Target: FHA domain-containing protein from Myxococcia, MAPTMPPAQSSESQFPALAPSEDFEPRAKPGDADADSLVRRRLTRLPALEQVSGPGAPRHCPLESERTTLGRGDDADIRVESSGVSGRHLLLLRQGAEVLIEDLESRNGTYLNGLRVSRAVLKEGDSIMAGDAIFLFHEGD
Starting minibinder: QVSPERIAEVIRRKLDRDLGENAPDFEVEPTSDEALEEFEVEEEGDGTRLTLNVLGFRFTFRLPKGVSPYMLLWIIFLVQYTVRRLRRQ

A model of the two together, with the target as the first chain:
């Protein structure tokens, strides 16, 4: 009947503190390459999800693979331990410079900026909600 | 130190970008209780009112009747995130 809605609360326990951000100018000074300097060919930032609310927050989840699953299941690449998140909830696909999100027939749906989606292209600053987990999408270079 | 007008501008821009014609109207005013963080949802005639208190600011959103709980949660998140970010500047 009615959708599950978080109870009204007078505290911030269900909402994140202000998340750290990668929106600052690059401040890192190169100079100390580690022993793996040959792998420094990854000089650009990967696209990433920043988890700002829900179990496991806060965390930074770079999208290192072409395909990244998010879900409650043990085999999800980004695991969210919430009853509102399906075992395999959604898929993130890197396609060139774009990242697509696809709902994997989740029980409660995938929400992009408050709107339910089946599939969409992500843009910098988009909010993704799965259950009570909220992620911000950051484009890569 | 950050003004209600600056906060409203940032939030309105984000709502317009993400929701277009469906962006809700809202008002913001300063409050004296910076520690109070809460929200309240009330049905009002032909719509829904969402009231939020975040770090010394009170927001009042006018939303359509039957607004999705996920839209409410997203608006709450957007406001909290924005106020916290701008107060750190």
Everything below, structures and outcomes alike, is computed by a model that judges how well the two chains should bind; nothing here is measured in a laboratory.

Problem: The first mutant carries three substitutions: L19H in helix 1, and F77Y and R84L in helix 2. In the starting design, L19 packs on the target's L115, F77 sits against the target's V52, I134 and L136, and R84 has no steady target contact. How does the mutant compare?

Solution: It is predicted to bind better and becomes the working design. H19 keeps L115 and adds a hydrogen bond to the backbone of the target's N113. Y77 keeps its nonpolar neighbors and gains L18, which L84 only grazes. The pose also shifts, so the gain can't be assigned to any one substitution.

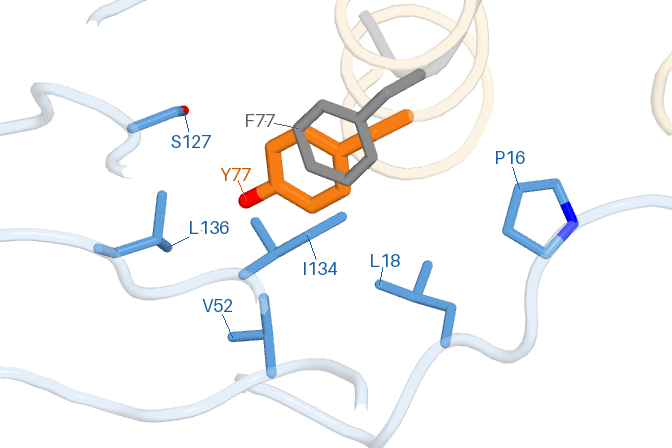
F77Y with the target's V52, I134 and L136 nearby; the old side chain is gray, the new one orange and the target's residues blue. Throughout, dashed lines are the polar contacts of just the one model drawn; the description keeps to bonds found in a majority of the models.

Problem: E43D shortens an acidic side chain in strand 2 of the binder. E43 has no steady contact with the target. Does the shorter acid matter?

Solution: No real change is predicted, and the working design stays. D43 merely brushes the target's Q9. The charge is the same and there was little contact to alter, which probably explains the flat result.

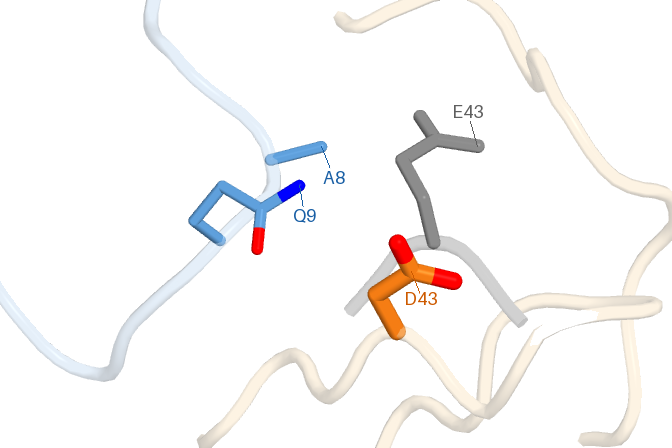
E43D, shown with the target's A8 and Q9.

Problem: E37R reverses a charge in strand 2. E37 packs on the target's F15. What happens when a long, positive side chain takes its place?

Solution: Predicted binding stays about level, so the substitution is not carried forward. R37 still packs on F15 and adds hydrogen bonds to the backbone of the target's F15 and P16, while the binder's D18 gains one to N113. The contacts don't explain why these additions bring no predicted gain.

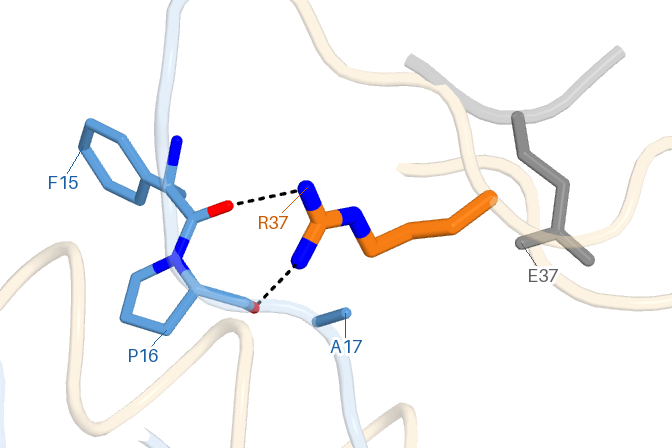
E37R, shown with the target's F15, P16 and A17.

Problem: The next mutant combines E40R and E43K in strand 2 with Y77F in helix 2. Neither glutamate has a steady target contact, while Y77 packs on the target's L18, V52, I134 and L136. Does this trio shift the balance?

Solution: The predicted effect is neutral, and the working design is kept. R40 and K43 still reach nothing steadily, and F77 packs on the same four residues as Y77. The tyrosine's hydroxyl may therefore count for little here, though the three substitutions were only tried together.

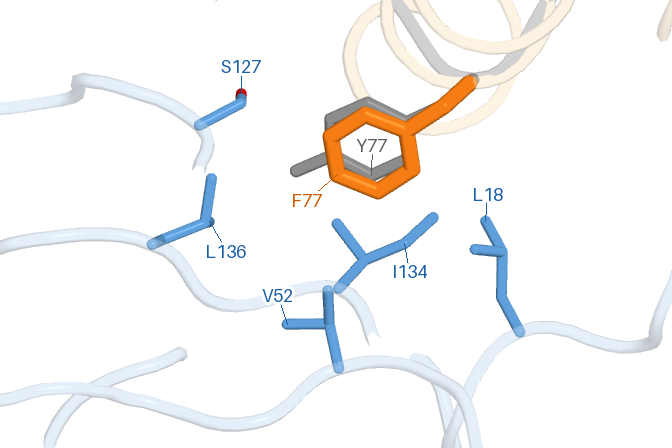
Y77F, shown with the target's L18, V52, I134 and L136.

Problem: W74Y swaps one aromatic side chain for a smaller one in helix 2. W74 packs on the target's N113 and G114 and hydrogen-bonds to S127. Is tyrosine a fair replacement?

Solution: The substitution is predicted to improve binding, and Y74 enters the working design. It packs on N113, G114 and S127, giving up the hydrogen bond. The pose shifts, and the binder's D18 now hydrogen-bonds to N113. A likely reason is that the smaller ring fits this polar patch with less crowding.

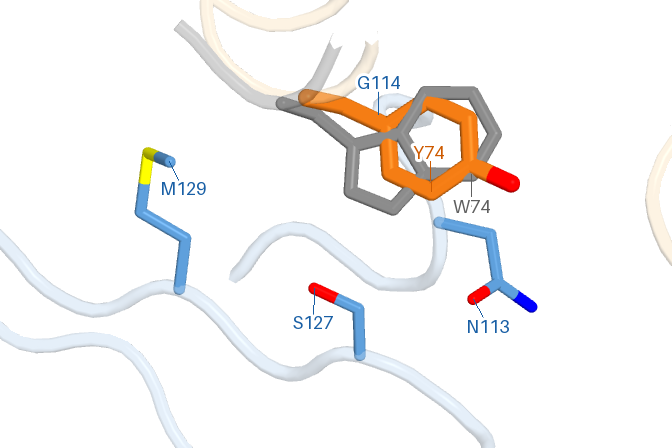
W74Y, shown with the target's N113, G114, S127 and M129.

Problem: D18E lengthens an acid in helix 1 without changing its charge. D18 packs on and hydrogen-bonds to the target's N113, and it also lies near D126, a like charge. Can glutamate do the same job?

Solution: The mutant is predicted to bind worse, so D18 stays. E18 still packs on N113 but loses the hydrogen bond. As the pose shifts, the binder's R17 also loses its salt bridge with the target's D126 and its hydrogen bond to the backbone of E124. Since the charge is unchanged, the extra length is the likely culprit.

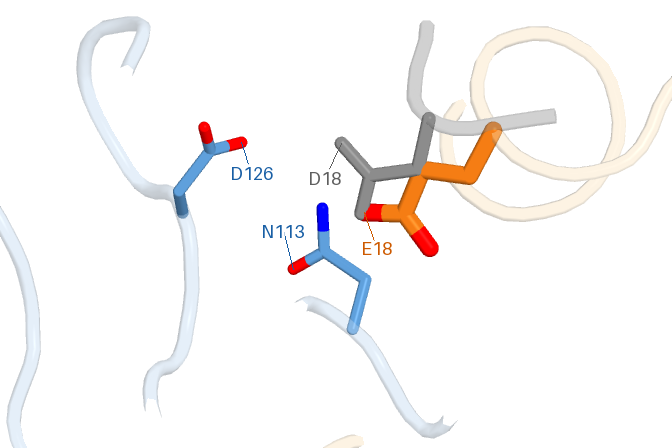
D18E, shown with the target's N113 and D126.

Problem: L84F puts an aromatic ring near the end of helix 2, where L84 only grazes the target's P20. Does a larger nonpolar side chain help?

Solution: Predicted binding hardly moves, and L84 remains. F84 packs on the target's F15 and A17, and the pose shifts. More nonpolar contact at this spot apparently isn't enough by itself to raise the prediction.

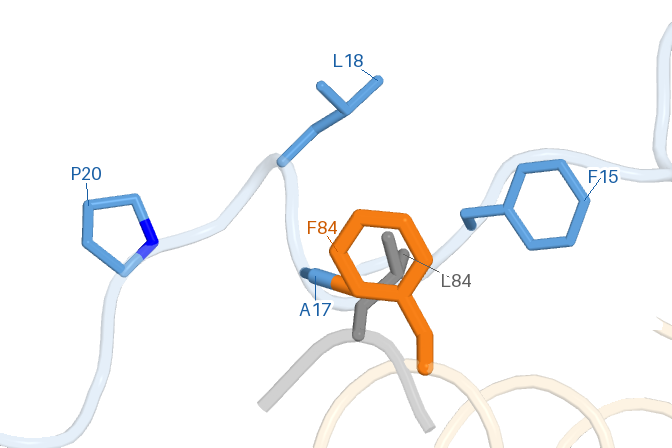
L84F, shown with the target's F15, A17, L18 and P20.

Problem: Two substitutions come together: F39W in strand 2 and Q80N in helix 2. F39 lightly touches the target's F15, and Q80 packs on L18. What does the pair do?

Solution: It is expected to hurt binding, and the working design is unchanged. W39 packs on the target's S10 and S11, but N80 has no steady contact, and the binder's Y77 loses I134 as the pose shifts. Tryptophan's bulk may be part of the problem, but the two substitutions can't be separated.

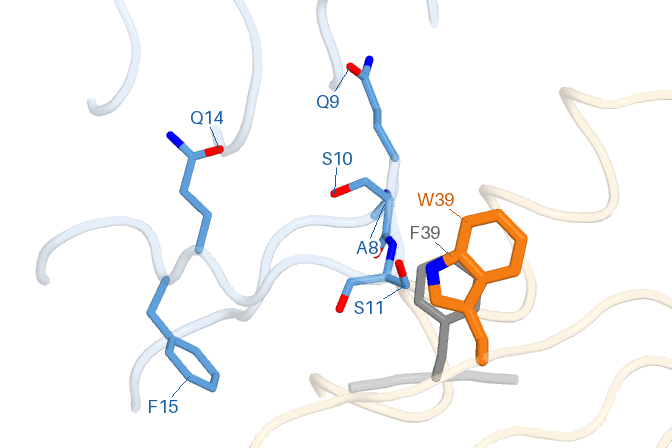
F39W, shown with the target's S10, S11 and F15 among its neighbors.

Problem: E38D trims another strand 2 acid, one with no steady target contact. Would you expect a difference?

Solution: The predicted effect is negligible, so E38 is kept. D38 skims the target's Q14 and F15, and the binder's Y70 picks up P3 in a shifted pose. A same-charge change at a loosely engaged position plausibly has little to offer.

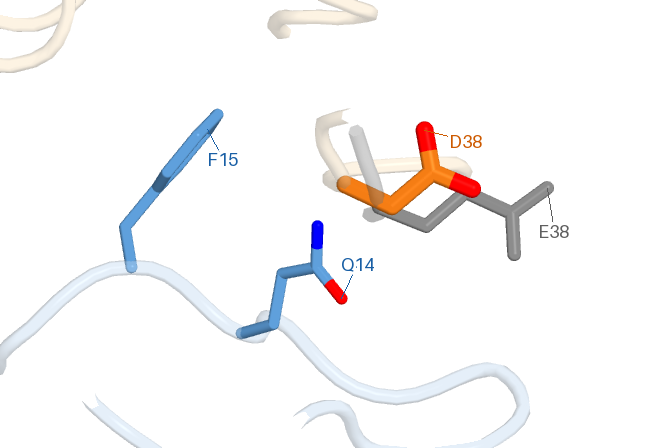
E38D, shown with the target's Q14 and F15.

Problem: K14R in helix 1 is paired with N53M in strand 3. K14 hydrogen-bonds to the target's N113 and to the backbone of G125; N53 has no steady target contact. Does the pair change anything?

Solution: The predicted effect is positive, and both substitutions join the working design. R14 keeps both hydrogen bonds, and M53 still doesn't reach the target steadily. In the shifted pose, the binder's E38, F39 and Y70 pack on the target's Q9, P6 and P3, while Y74 loses S127. These contacts don't show which substitution helps.

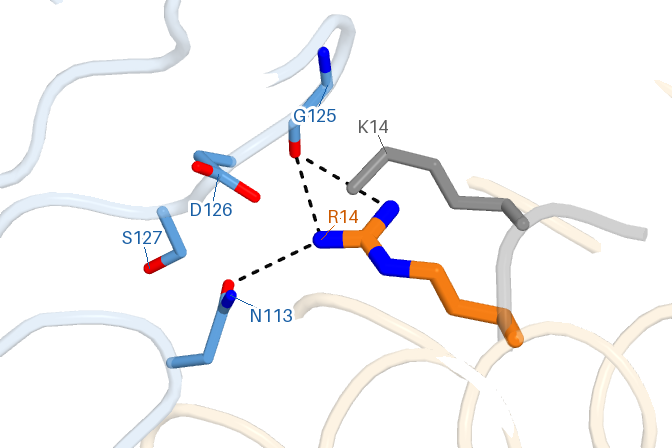
K14R, shown with the target's N113, G125, D126 and S127.

Problem: Y77I replaces an aromatic, hydroxyl-bearing side chain in helix 2 with a smaller, purely nonpolar one. Y77 packs on the target's F15, V52 and I134 and hydrogen-bonds to S53. Is that too much to give up?

Solution: The mutant is predicted to bind better and becomes the working design. I77 packs on the target's P16 and I134. The pose shifts: the binder's F39 gains F15 but loses P6, E38 loses Q9, and L72 loses M5. A compact nonpolar side chain probably suits these nonpolar neighbors, without a hydroxyl to accommodate.

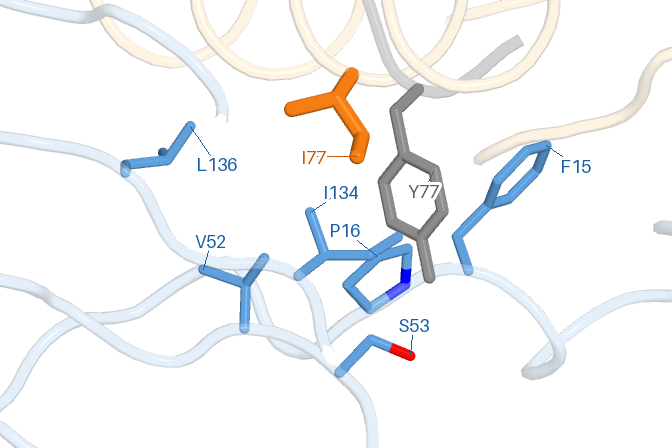
Y77I, shown with the target's F15, P16, V52, S53 and I134.

Problem: Y74W brings tryptophan back to position 74, now within the updated working design. Y74 packs on the target's N113. Does the larger ring fare differently in this setting?

Solution: It is predicted to impair binding by a wide margin, and Y74 stays. W74 packs on N113 and G114 and even hydrogen-bonds to N113, so the contact list alone doesn't account for the drop. Tryptophan's extra bulk is a reasonable suspect, in keeping with the earlier W74Y result.

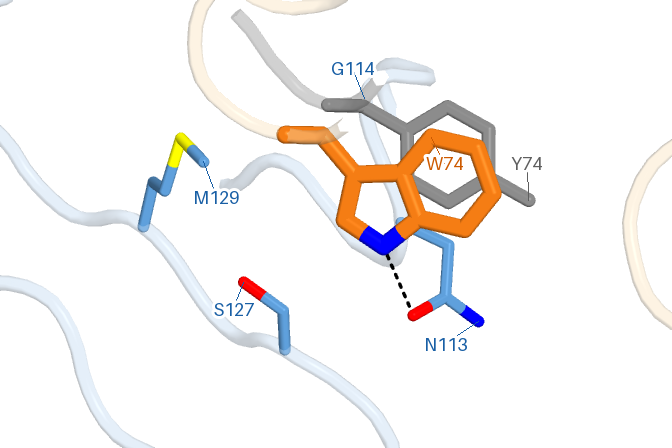
Y74W, shown with the target's N113, G114, S127 and M129.

Problem: Q80M exchanges a polar side chain for a nonpolar one in helix 2. Q80 packs on the target's F15 and L18. Does methionine hold that ground?

Solution: Binding is predicted to be about the same, so Q80 remains. M80 has no steady target contact, and the binder's F39 and I76 both lose F15. Why these losses cost so little isn't clear from the contacts.

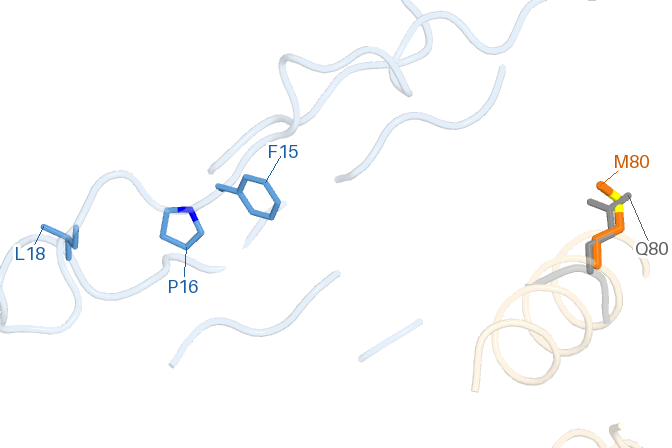
Q80M, shown with the target's F15, P16 and L18.

Problem: This mutant trims three side chains at once: E37D and F39L in strand 2, and P69A in helix 2. E37 packs on the target's F15, F39 on S10 and F15, and P69 only grazes P3 and M5. Can smaller side chains serve?

Solution: No clear difference is predicted, and the working design stands. D37 skims the target's E12, L39 keeps F15, and A69 packs on P6. Leucine is still nonpolar, which may be why it can stand in for phenylalanine, though the substitutions weren't tested singly.

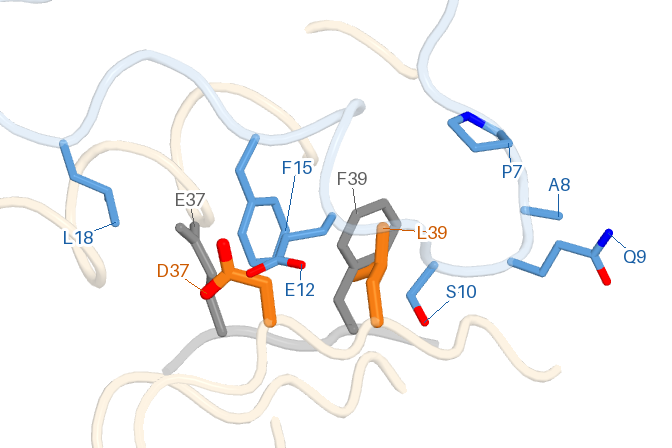
F39L and E37D, shown with the target's S10, E12 and F15 among their neighbors.

Problem: L73E puts a negative charge in helix 2, where L73 packs on the target's M129. How well is an acid tolerated there?

Solution: It is predicted to make little difference, so L73 is retained. E73 packs on M129 and I134, and the binder's Y81 gains V52 in a shifted pose. The carbon portion of glutamate can still make nonpolar contact, which may offset the added charge.

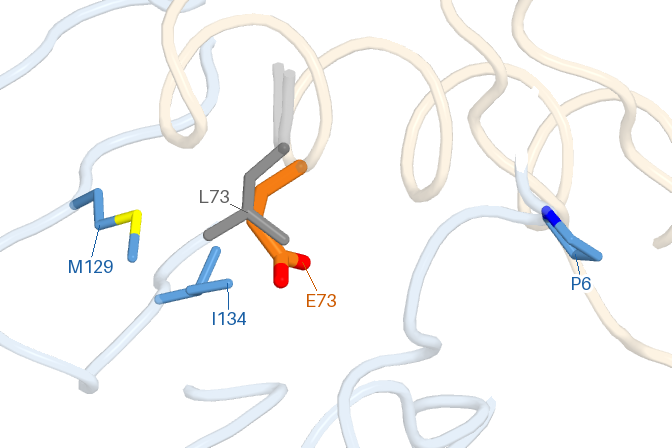
L73E, shown with the target's P6, M129 and I134.

Problem: Y70Q removes an aromatic ring from helix 2. Y70 packs on the target's P3, Y111, G114 and M129. Is the ring needed?

Solution: Apparently not: predicted binding is about unchanged, and Y70 is kept. Q70 gives up P3 but still packs on Y111, G114 and M129, and the binder's Y74 gains G114. An uncharged side chain that covers most of the same surface seems sufficient.

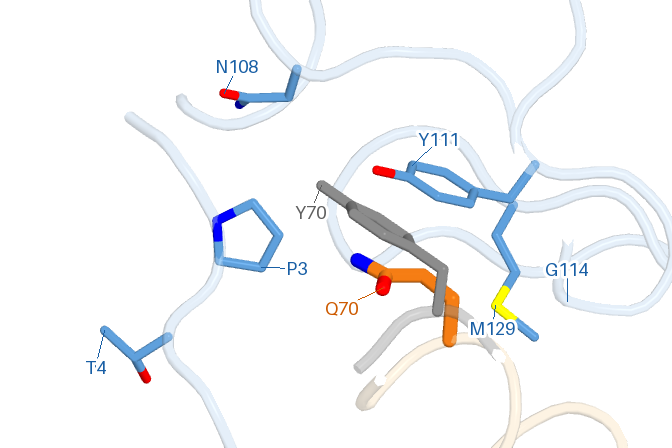
Y70Q, shown with the target's P3, Y111, G114 and M129.

Problem: Y70R places a long, positive side chain at the same position, against the same four target residues. Does it behave like glutamine?

Solution: It is expected to hurt binding, and Y70 stays. R70 hydrogen-bonds to the target's Y111 and packs on Y111 and M129, but loses P3 and G114. Because neutral glutamine is tolerated, the positive charge is a more likely cause than the missing ring.

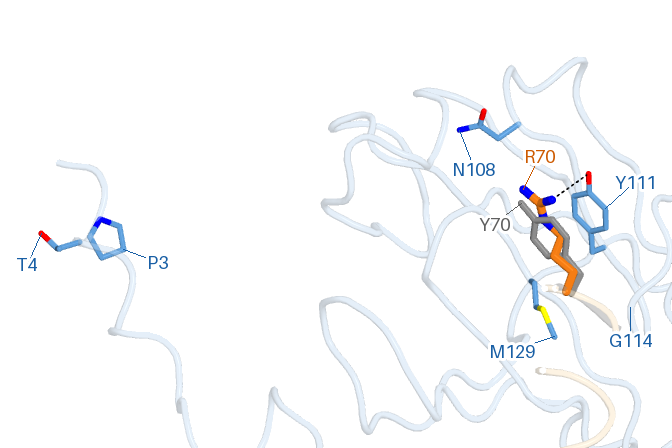
Y70R, shown with the target's P3, Y111, G114 and M129.

The best design overall is the Y77I mutant, which differs from the start by K14R, L19H, N53M, W74Y, F77I and R84L and is predicted to bind far better.
Final design: QVSPERIAEVIRRRLDRDHGENAPDFEVEPTSDEALEEFEVEEEGDGTRLTLMVLGFRFTFRLPKGVSPYMLLYIIILVQYTVLRLRRQ

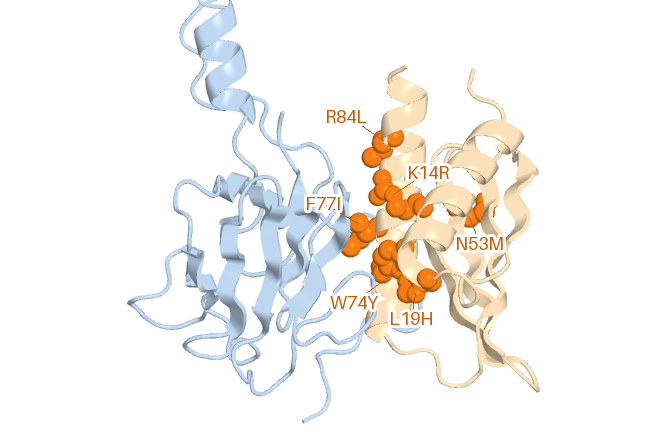
The whole final complex, with the target in pale blue, the binder in pale orange and the side chains that differ from the start as orange spheres.

What does this target want from a binder? The predictions favor a helix 2 that presents tyrosine at 74, against the target's N113, rather than tryptophan. At 77 they favor a compact nonpolar side chain, isoleucine over tyrosine, near P16 and I134. At 70, an uncharged side chain, tyrosine or glutamine, is preferred to arginine beside Y111 and M129.

In helix 1, they favor aspartate at 18, short enough to hydrogen-bond to N113, with R17 free to pair with the target's D126. H19 and R14 also bond in this region, but each arrived alongside other substitutions, so their own value is unsettled. At 39, phenylalanine is a sound choice and leucine looks tolerable; tryptophan is doubtful, having been tried only with Q80N.

Positions 37, 38, 43, 73 and 84 tolerate the changes tried, so they seem less promising places to seek large gains. Above all, avoid judging a substitution by its number of contacts: several mutants gained contacts without any predicted benefit.